A tryptophan sits at the very end of our target's sequence, offering its broad ring to a binding site built from helices and loops. The target is a DUF6869 domain-containing protein from Xanthomonadaceae, and our binder is an antibody Fv.

Here is the target: MEDSIDIETWANAFIELHSIEQEIDTDHPLWWAVERTFHGLRRDDAEDLWDFVLFVLGRRPNENVLSCLAAGPLEDLIAYDGKYFIDRIELLVLHDPAFKHLLGGVWQNQTPSDIWSRVEQCRGAAW

And here is our starting design: VH: QVQLVQSGAEVKKPGSSVKVSCKASGGSPEGAVTSWVRQAPGQGLEYLGEVFFVRGTTNYNKKFKGRVTITADKSTSTAYMELSSLRSEDTAVYYCARGYRTGGISFNTARYWGQGTMVTVSS VL: DVVMTQSPLSLPVTLGQPASISCRSSQSLQYFNGNSYLNWFQQRPGQSPRRLIYKVSMRSSGVPDRFSGSGSGTDFTLKISRVEAEDVGVYYCMQDLRNPPTFGQGTKLEIK

Backbone model:
């Protein structure tokens, strides 16, 4: 099962997939790495998705990967599970400039207004 | 390898509603985004909105807010667009288009297109 | 809304000659990651639109290499190096960075 693959292997696949300009579709060999990010939107798997985001960020990937990380998994965590992560987000922003930068790529979308106001107050410049 | 088949042409009276379907064959509904674009006779293309199948979340062109409802049925890989309070100006071909969300910021990937559904609004 | 303005709106071209279509956006389409979110579509007579180009210059699968896109910021160009009879149709630029996605007015390419 793809969800039993360790976070490092998952992160490496995601980075590989998004590091180059390419047309990505469901028949791509690494599509499972994108699809697994949708599985992490279940509450039971949200912690794995959070760890995945931090692992990818820690690899200092290129701008394409960062944009996909922010506007995909991180944004989804905030939109659907923000109440469980917002305190951690606020603490990370104080100590991690890379995370503060990443948070600037997150859009409100479906995020509840109380969570979104806290994100806006702690993030860096929106991009 | 993904094919989109839309429901057939419709003739409607002003003030009524129309619901157009768009069924995909091939590809997974996971990650799918289906958007709706219309084209009045002799005119250009106009975006109405889209639905992300995984969550059923939608994005609408504010021009049509309150009149357009877009839904998805993941089990049948089918998206629906309903336009209410029809006017003669809504006479157009309505297209669905599908792409896949890959973790980017793009609202419309529009890689695969349906055949179009003619909706005629006349008294 | 981001206004997309195409020029020319009508483009008669001699078969085998190059063609160039301009698209200008009312706002920059460049995102933080360096990408610009500008697409080109072709609609042949009586057919559905077909995506030719995404992210300014990336050809969609199956699109001949005589089609190329370029530009940045607010100014973009679609070029056809040698126009063929099958290229007749209407060409649209479209931005999908800002909500809602918006199209240009269309450029009708025809063989003169």
């Amino acid at each position: 099962m793809e969800d039993s693959i360790d976070i490092e292997t998952w992160a490496n696949a995601f980075i590989e997939l998004h590091s180059i300009e390419q047309e990505i579709d469901t028949d791509h060999p690494l599509w499972w790495a994108v699809e697994r990010t949708f599985h992490g939107l279940r509450r039971d798997d949200a912690e794995d998705l959070w760890d995945f985001v931090l692992f990818v960020l820690g690899r200092r990937p290129n701008e394409n990967v960062l944009s996909c990380l922010a506007a995909g998994p991180l944004e989804d965590l905030i939109a659907y599970d923000g109440k469980y992560f917002i305190d951690r987000i606020e603490l990370l922003v104080l100590h991690d400039p890379a995370f503060k930068h990443l948070l600037g790529g997150v859009w409100q979308n479906q995020t509840p207004s109380d969570i979104w106001s806290r994100v806006e107050q702690c993030r860096g410049a929106a991009w | 390898q993904v094919q989109l088949v839309q429901s057939g042409a419709e003739v409607k009276k002003p003030g009524s509603s129309v619901k157009v379907s768009c069924k995909a064959s091939g590809g997974s509904p996971e990650g799918a985004v289906t958007s709706w674009v219309r084209q009045a006779p002799g005119q250009g293309l106009e975006y109405l909105g889209e639905v992300f199948f995984v969550r059923g979340t939608t994005n609408y062109n504010k021009k049509f807010k309150g009149r357009v409802t877009i839904t998805a049925d993941k089990s049948t890989s089918t998206a629906y667009m309903e336009l209410s309070s029809l006017r003669s100006e809504d006479t157009a071909v309505y297209y669905c288009a599908r792409g896949y969300r890959t973790g980017g910021i793009s609202f419309n990937t529009a890689r695969y297109w349906g055949q179009g559904t003619m909706v005629t609004v006349s008294s | 809304d981001v206004v997309m303005t195409q020029s020319p709106l009508s483009l008669p071209v001699t078969l085998g000659q190059p063609a160039s279509i301009s698209c200008r956006s009312s706002q920059s389409l460049q995102y933080f990651n360096g990408n610009s979110y500008l697409n080109w579509f072709q609609q042949r007579p009586g057919q559905s639109p077909r995506r030719l180009i995404y992210k300014v210059s990336m050809r969609s699968s199956g699109v001949p290499d005589r089609f190329s896109g370029s530009g940045s910021g607010t100014d973009f160009t679609l070029k056809i190096s040698r126009v063929e009879a099958e290229d007749v149709g209407v060409y649209y630029c479209m931005q999908d960075l800002r909500n809602p996605p918006t199209f240009g007015q269309g450029t009708k390419l025809e063989i003169k």

All the structures and outcomes we discuss are model predictions, and experiments might show something different. H: and L: mark the antibody's heavy and light chains, each numbered sequentially, while unprefixed residues belong to the target.

## Round 1: H:Y100L

We begin in CDR-H3 with H:Y100L, replacing a tyrosine that rests on Thr26. The variant ranks higher and becomes the working design. Leucine touches Asp25 as well as Thr26, though H:Ile105 leaves Ala71. The smaller side chain probably fits this target loop more closely.

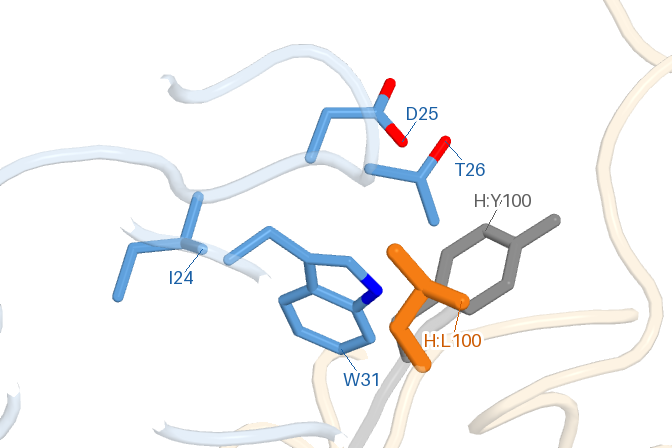
H:Y100L, with the old side chain gray, the new one orange, and target residues Ile24, Asp25, Thr26 and Trp31 blue. Dashes in these pictures mark polar contacts in a single prediction; the description keeps to bonds found in a majority of the models.

## Round 2: H:G31P

In CDR-H1, H:G31P replaces a glycine that grazes Trp31 and Phe38. This ranks far lower, and we drop it. No reliable pose emerges, so we can only suspect that proline crowds the rings or restricts the backbone.

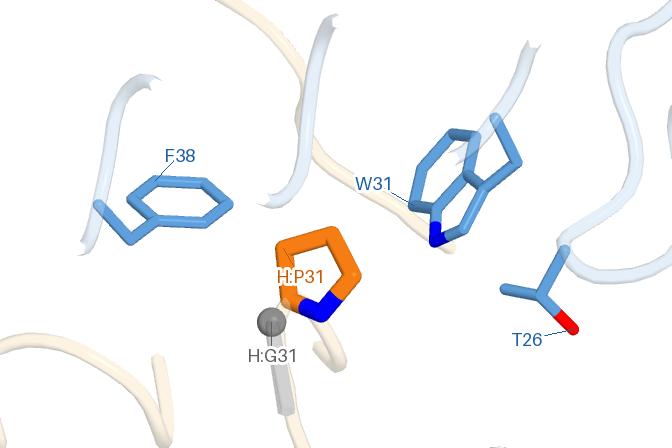
H:G31P beside Thr26, Trp31 and Phe38.

## Round 3: H:E30I, H:R55F, L:N35K and L:M58N

Now several substitutions arrive together. H:E30I removes an acid lying against the like-charged Glu35, and H:R55F replaces an arginine on Tyr80. L:N35K changes a residue skimming Glu21 and Asn64, and L:M58N one without lasting contact.

The modelled interaction gets stronger, and all four stay. H:Ile30 meets Glu35 and Phe38, H:Phe55 lies against Leu41 and Tyr80, and L:Lys35 hydrogen-bonds to Asn64, while L:Asn58 stays uninvolved. Less charge repulsion and better hydrophobic packing are plausible reasons, but we cannot divide the credit.

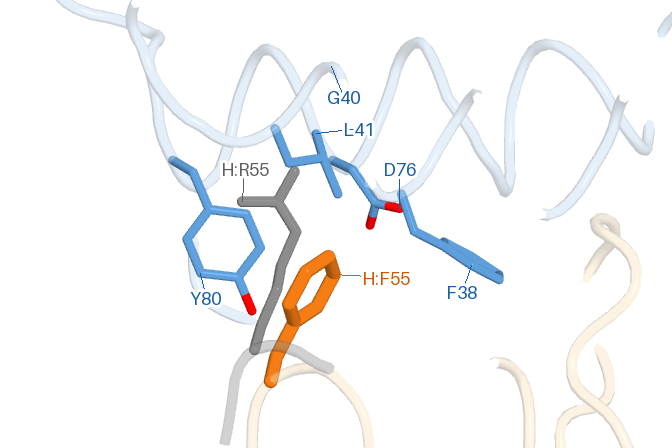
H:R55F among Phe38, Leu41, Asp76 and Tyr80.

## Round 4: H:G103W and H:Y112R

H:G103W enlarges a glycine that brushes Cys68 and Gly72, and H:Y112R replaces a tyrosine just reaching Asp25. The pair is computed to be highly unfavorable and is discarded. The antibody cannot be placed with confidence. Tryptophan may be too bulky here, though the arginine could also be responsible.

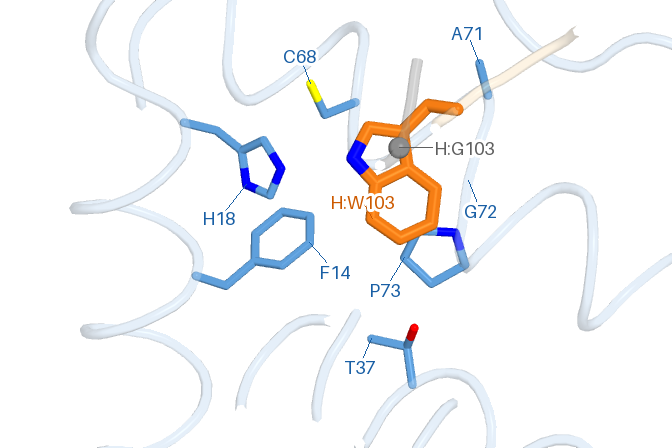
H:G103W with His18, Cys68, Ala71 and Gly72.

## Round 5: H:P29V and H:S106H

Next come H:P29V and H:S106H, at positions with no persistent hold on the target. This design is predicted to bind more tightly, so we carry both forward. H:Val29 remains out of contact, but H:His106 nestles against Ala71 and Trp107 and hydrogen-bonds to Glu75. Its neighbor H:Phe107 also reaches the target's Trp107. That suggests the histidine's polar ring helps, although it is not tested alone.

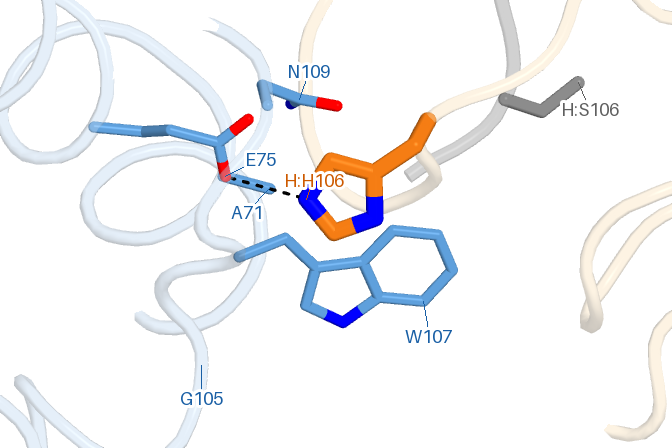
H:S106H near Ala71, Glu75 and Trp107.

## Round 6: H:F107L

H:F107L replaces that neighboring ring on the target's Trp107. The result ranks lower, and phenylalanine stays. Leucine makes no lasting contact, probably because it lacks the reach and flat face to meet the tryptophan.

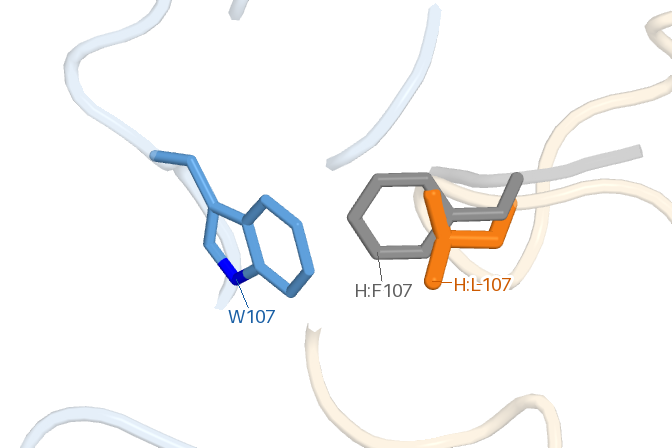
H:F107L and the target's Trp107.

## Round 7: H:H106R and L:F32S

H:H106R changes the histidine touching Ala71, Glu75 and Trp107. With it, L:F32S removes a CDR-L1 ring set among Glu63, His101 and our terminal tryptophan, Trp127. The modelled interaction gets weaker, and we keep neither.

Arginine retains only Trp107, and serine trades the ring's packing for a hydrogen bond to His101. The backbone bond from H:Gly104 to Ser67 also disappears. Losses on either chain could explain the decline.

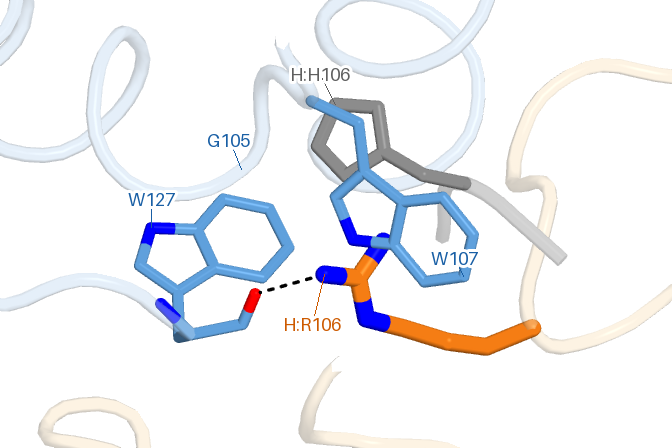
H:H106R near Gly105, Trp107 and Trp127, with the old binder laid onto the new pose.

## Round 8: H:F55L

In CDR-H2, H:F55L replaces the ring spanning Phe38, Leu41 and Tyr80. The variant is predicted to bind more weakly and is set aside. Leucine holds Leu41 and Tyr80 but misses Phe38, and H:His106 loses Ala71 and Glu75. Covering this hydrophobic patch seems to take an aromatic ring.

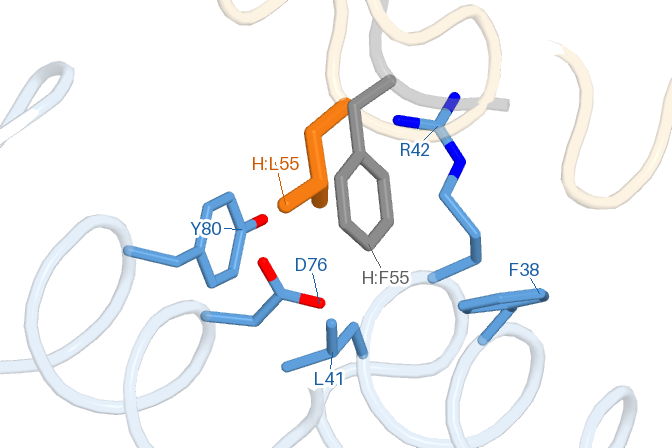
H:F55L beside Phe38, Leu41 and Tyr80.

## Round 9: H:F55Y, H:H106N, L:F32N and L:G34R

H:F55Y adds a hydroxyl to that same ring, and H:H106N replaces the histidine bonded to Glu75. L:F32N removes the ring by His101 and Trp127, while L:G34R enlarges a glycine grazing Glu63. The design ranks about the same, so the working design stands.

The pose shifts. H:Tyr55 hydrogen-bonds to Asp76 and the His39 backbone, L:Arg34 lies against Trp107 and Trp127, and L:Asn32 meets Ala126. Meanwhile, H:Asn106 makes little contact and H:Arg101 loses its salt bridge to Asp76. Gains and losses apparently cancel.

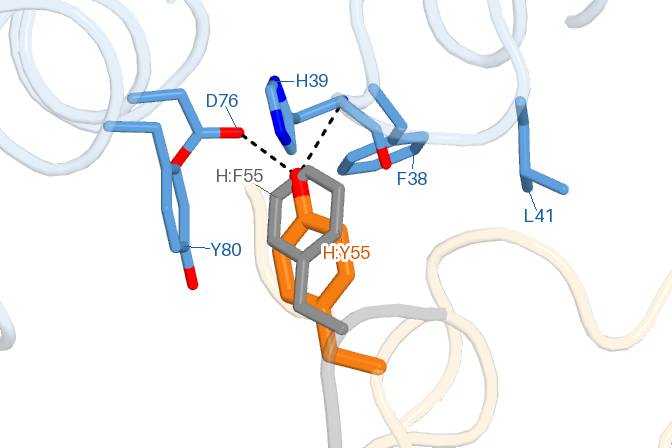
H:F55Y with Phe38, His39, Asp76 and Tyr80.

## Round 10: H:G31L and H:R101L

H:G31L revisits the glycine near Trp31 and Phe38, while H:R101L removes the arginine paired with Asp76. Together they rank far lower and are rejected. With no dependable pose to inspect, crowding and a lost salt bridge are both reasonable guesses.

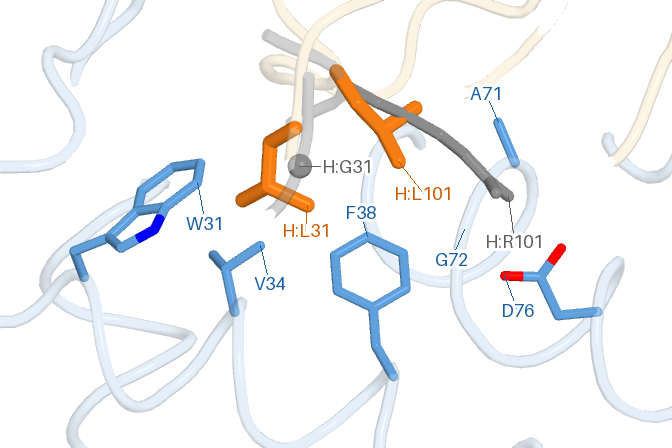
H:R101L and H:G31L with Trp31, Val34, Phe38 and Asp76.

## Round 11: H:R101H and L:K35G

H:R101H and L:K35G replace the salt-bridge partners of Asp76 and Glu21, respectively. The change is computed to be unfavorable, so both are undone. Histidine touches Phe38 instead, and glycine loses touch with the target. These acids likely prefer long, positively charged partners, though we cannot separate the effects.

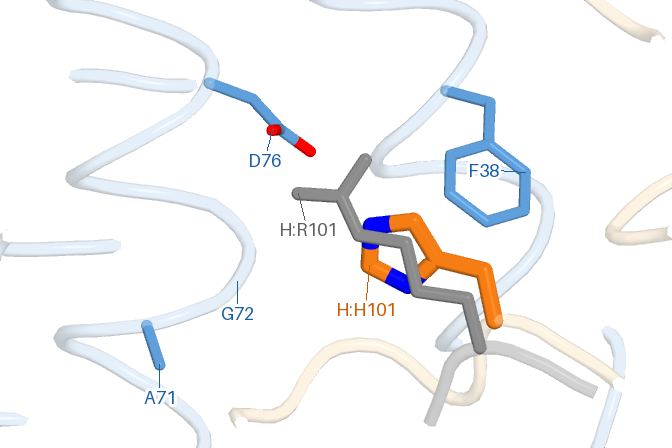
H:R101H near Phe38, Ala71, Gly72 and Asp76.

## Round 12: H:L100I and L:F32S

H:L100I reshapes the leucine on Asp25, Thr26 and Trp31, and L:F32S again removes the ring on Glu63, His101 and Trp127. The modelled interaction gets much weaker, and we go back. Isoleucine keeps only Trp31, and serine only Trp127. Branching close to the backbone may suit H:100 poorly, but the serine could account for much of the drop.

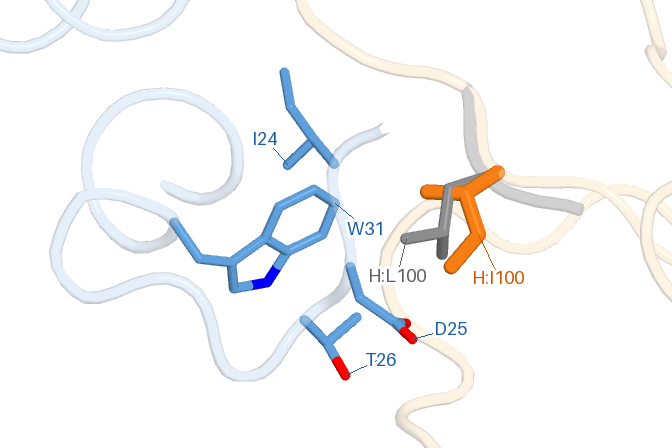
H:L100I beside Ile24, Asp25, Thr26 and Trp31.

## Round 13: H:F52L and L:G34S

H:F52L replaces a ring resting on Phe38, and L:G34S alters the glycine skimming Glu63. This pair ranks lower and is not kept. Leucine loses Phe38, while serine hardly reaches Glu63, and the salt bridge from L:Lys35 to Glu21 breaks. Lost ring-to-ring packing is a likely contributor.

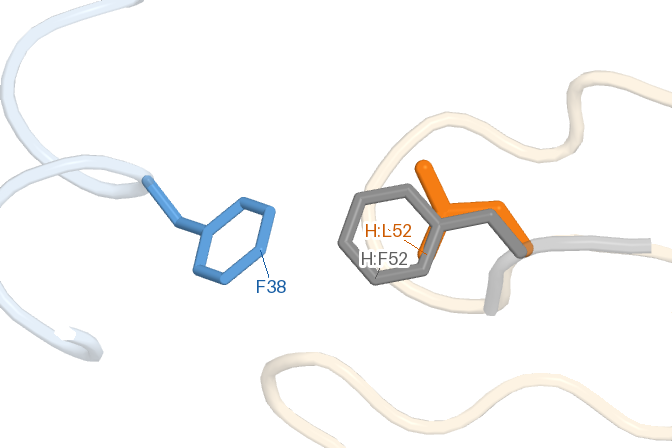
H:F52L next to Phe38.

## Round 14: H:G31Y and L:F32V

H:G31Y puts a ring where glycine brushes Trp31 and Phe38, and L:F32V shrinks the residue against Glu63, His101 and Trp127. The combination is computed to be strongly unfavorable, and we abandon it. No trustworthy pose appears. Every replacement of H:Gly31 has ended this way, suggesting little room there, although only proline is tested alone.

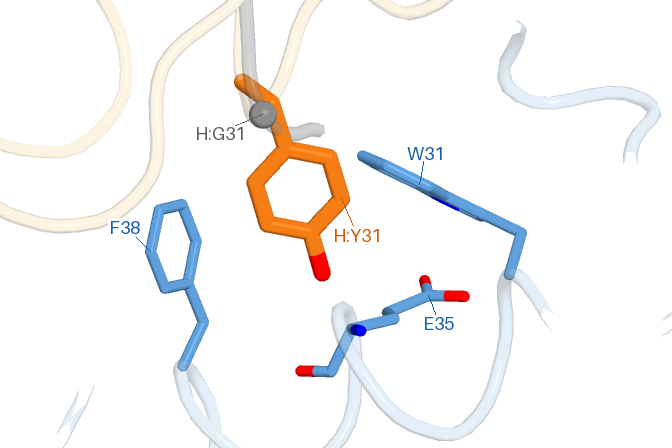
H:G31Y among Trp31, Glu35 and Phe38.

## Round 15: H:G103M and H:G104S

H:G103M and H:G104S replace adjacent glycines, the first grazing Cys68 and the second bonded backbone to backbone with Ser67. The variant is predicted to bind more tightly and becomes the working design.

Methionine lies against Ser67 and Cys68, while serine hydrogen-bonds to the Ala71 backbone and to Glu75. H:His106 gives up Ala71 and Glu75, and H:Ile105 gains Trp107. Flexible methionine may fit where tryptophan perhaps could not, but serine's bonds could matter just as much.

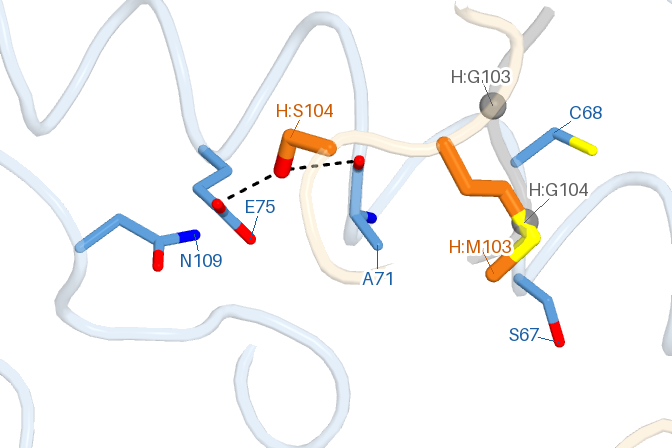
H:G104S and H:G103M with Ser67, Cys68, Ala71 and Glu75, the old binder overlaid on the new pose.

## Round 16: L:Y31L and L:F32R

L:Y31L and L:F32R replace neighboring rings on Trp127, the second also touching Glu63 and His101. The design ranks far lower, so both rings stay. Leucine scarcely reaches Trp127, and arginine keeps it but loses Glu63 and His101. This corner seems to favor aromatic faces.

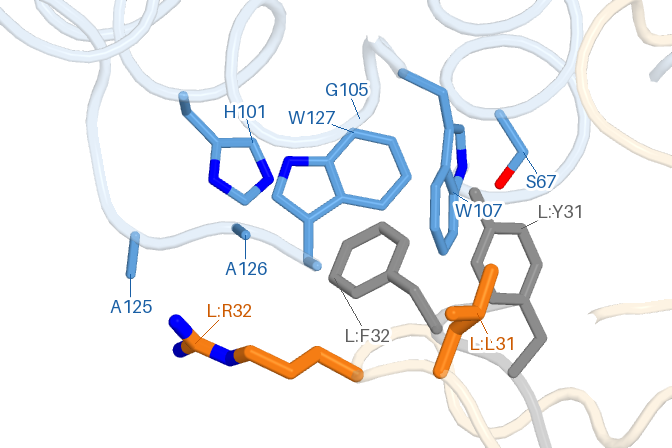
L:F32R and L:Y31L near His101, Trp107 and Trp127.

## What the target wants

Our best design is the one from round 15. It ranks far higher than the start, with moderate confidence in its predicted interface. It carries H:P29V, H:E30I, H:R55F, H:Y100L, H:G103M, H:G104S, H:S106H, L:N35K and L:M58N.

Here is its sequence: VH: QVQLVQSGAEVKKPGSSVKVSCKASGGSVIGAVTSWVRQAPGQGLEYLGEVFFVFGTTNYNKKFKGRVTITADKSTSTAYMELSSLRSEDTAVYYCARGLRTMSIHFNTARYWGQGTMVTVSS VL: DVVMTQSPLSLPVTLGQPASISCRSSQSLQYFNGKSYLNWFQQRPGQSPRRLIYKVSNRSSGVPDRFSGSGSGTDFTLKISRVEAEDVGVYYCMQDLRNPPTFGQGTKLEIK

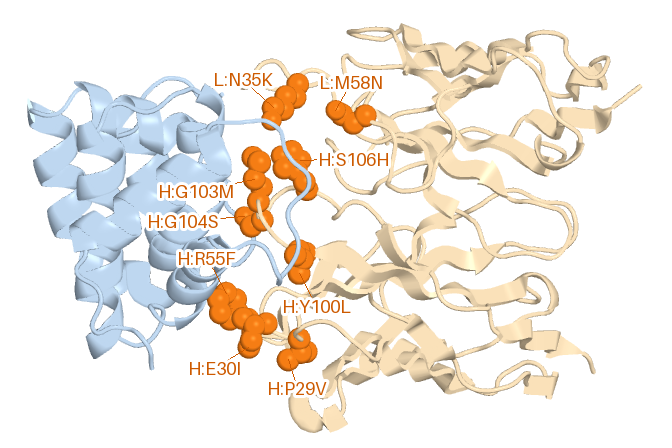
The final complex, with the target pale blue, the binder pale orange and side chains that differ from the start as orange spheres.

So what do the predictions favor? First, rings against rings: H:Phe52 on Phe38, H:Phe55 across Phe38, Leu41 and Tyr80, and L:Tyr31 and L:Phe32 at Trp127. Phenylalanine is also preferred to leucine at H:107.

Second, they favor positive charges facing the target's acids: H:Arg101 at Asp76 and L:Lys35 at Glu21. H:Arg111, L:Arg51 and L:Lys55 also form salt bridges along the stretch from Glu21 to Asp25, though we never vary them.

Third, they favor a close fit in CDR-H3, with leucine at H:100 and, as a pair, flexible methionine at H:103 and small, hydrogen-bonding serine at H:104.

They argue against replacing H:Gly31 and against trading the interface rings at H:52, H:55, L:31 and L:32 for nonaromatic side chains without compensating contacts. More tentatively, they discourage tryptophan at H:103 and an acid at H:30, beside Glu35.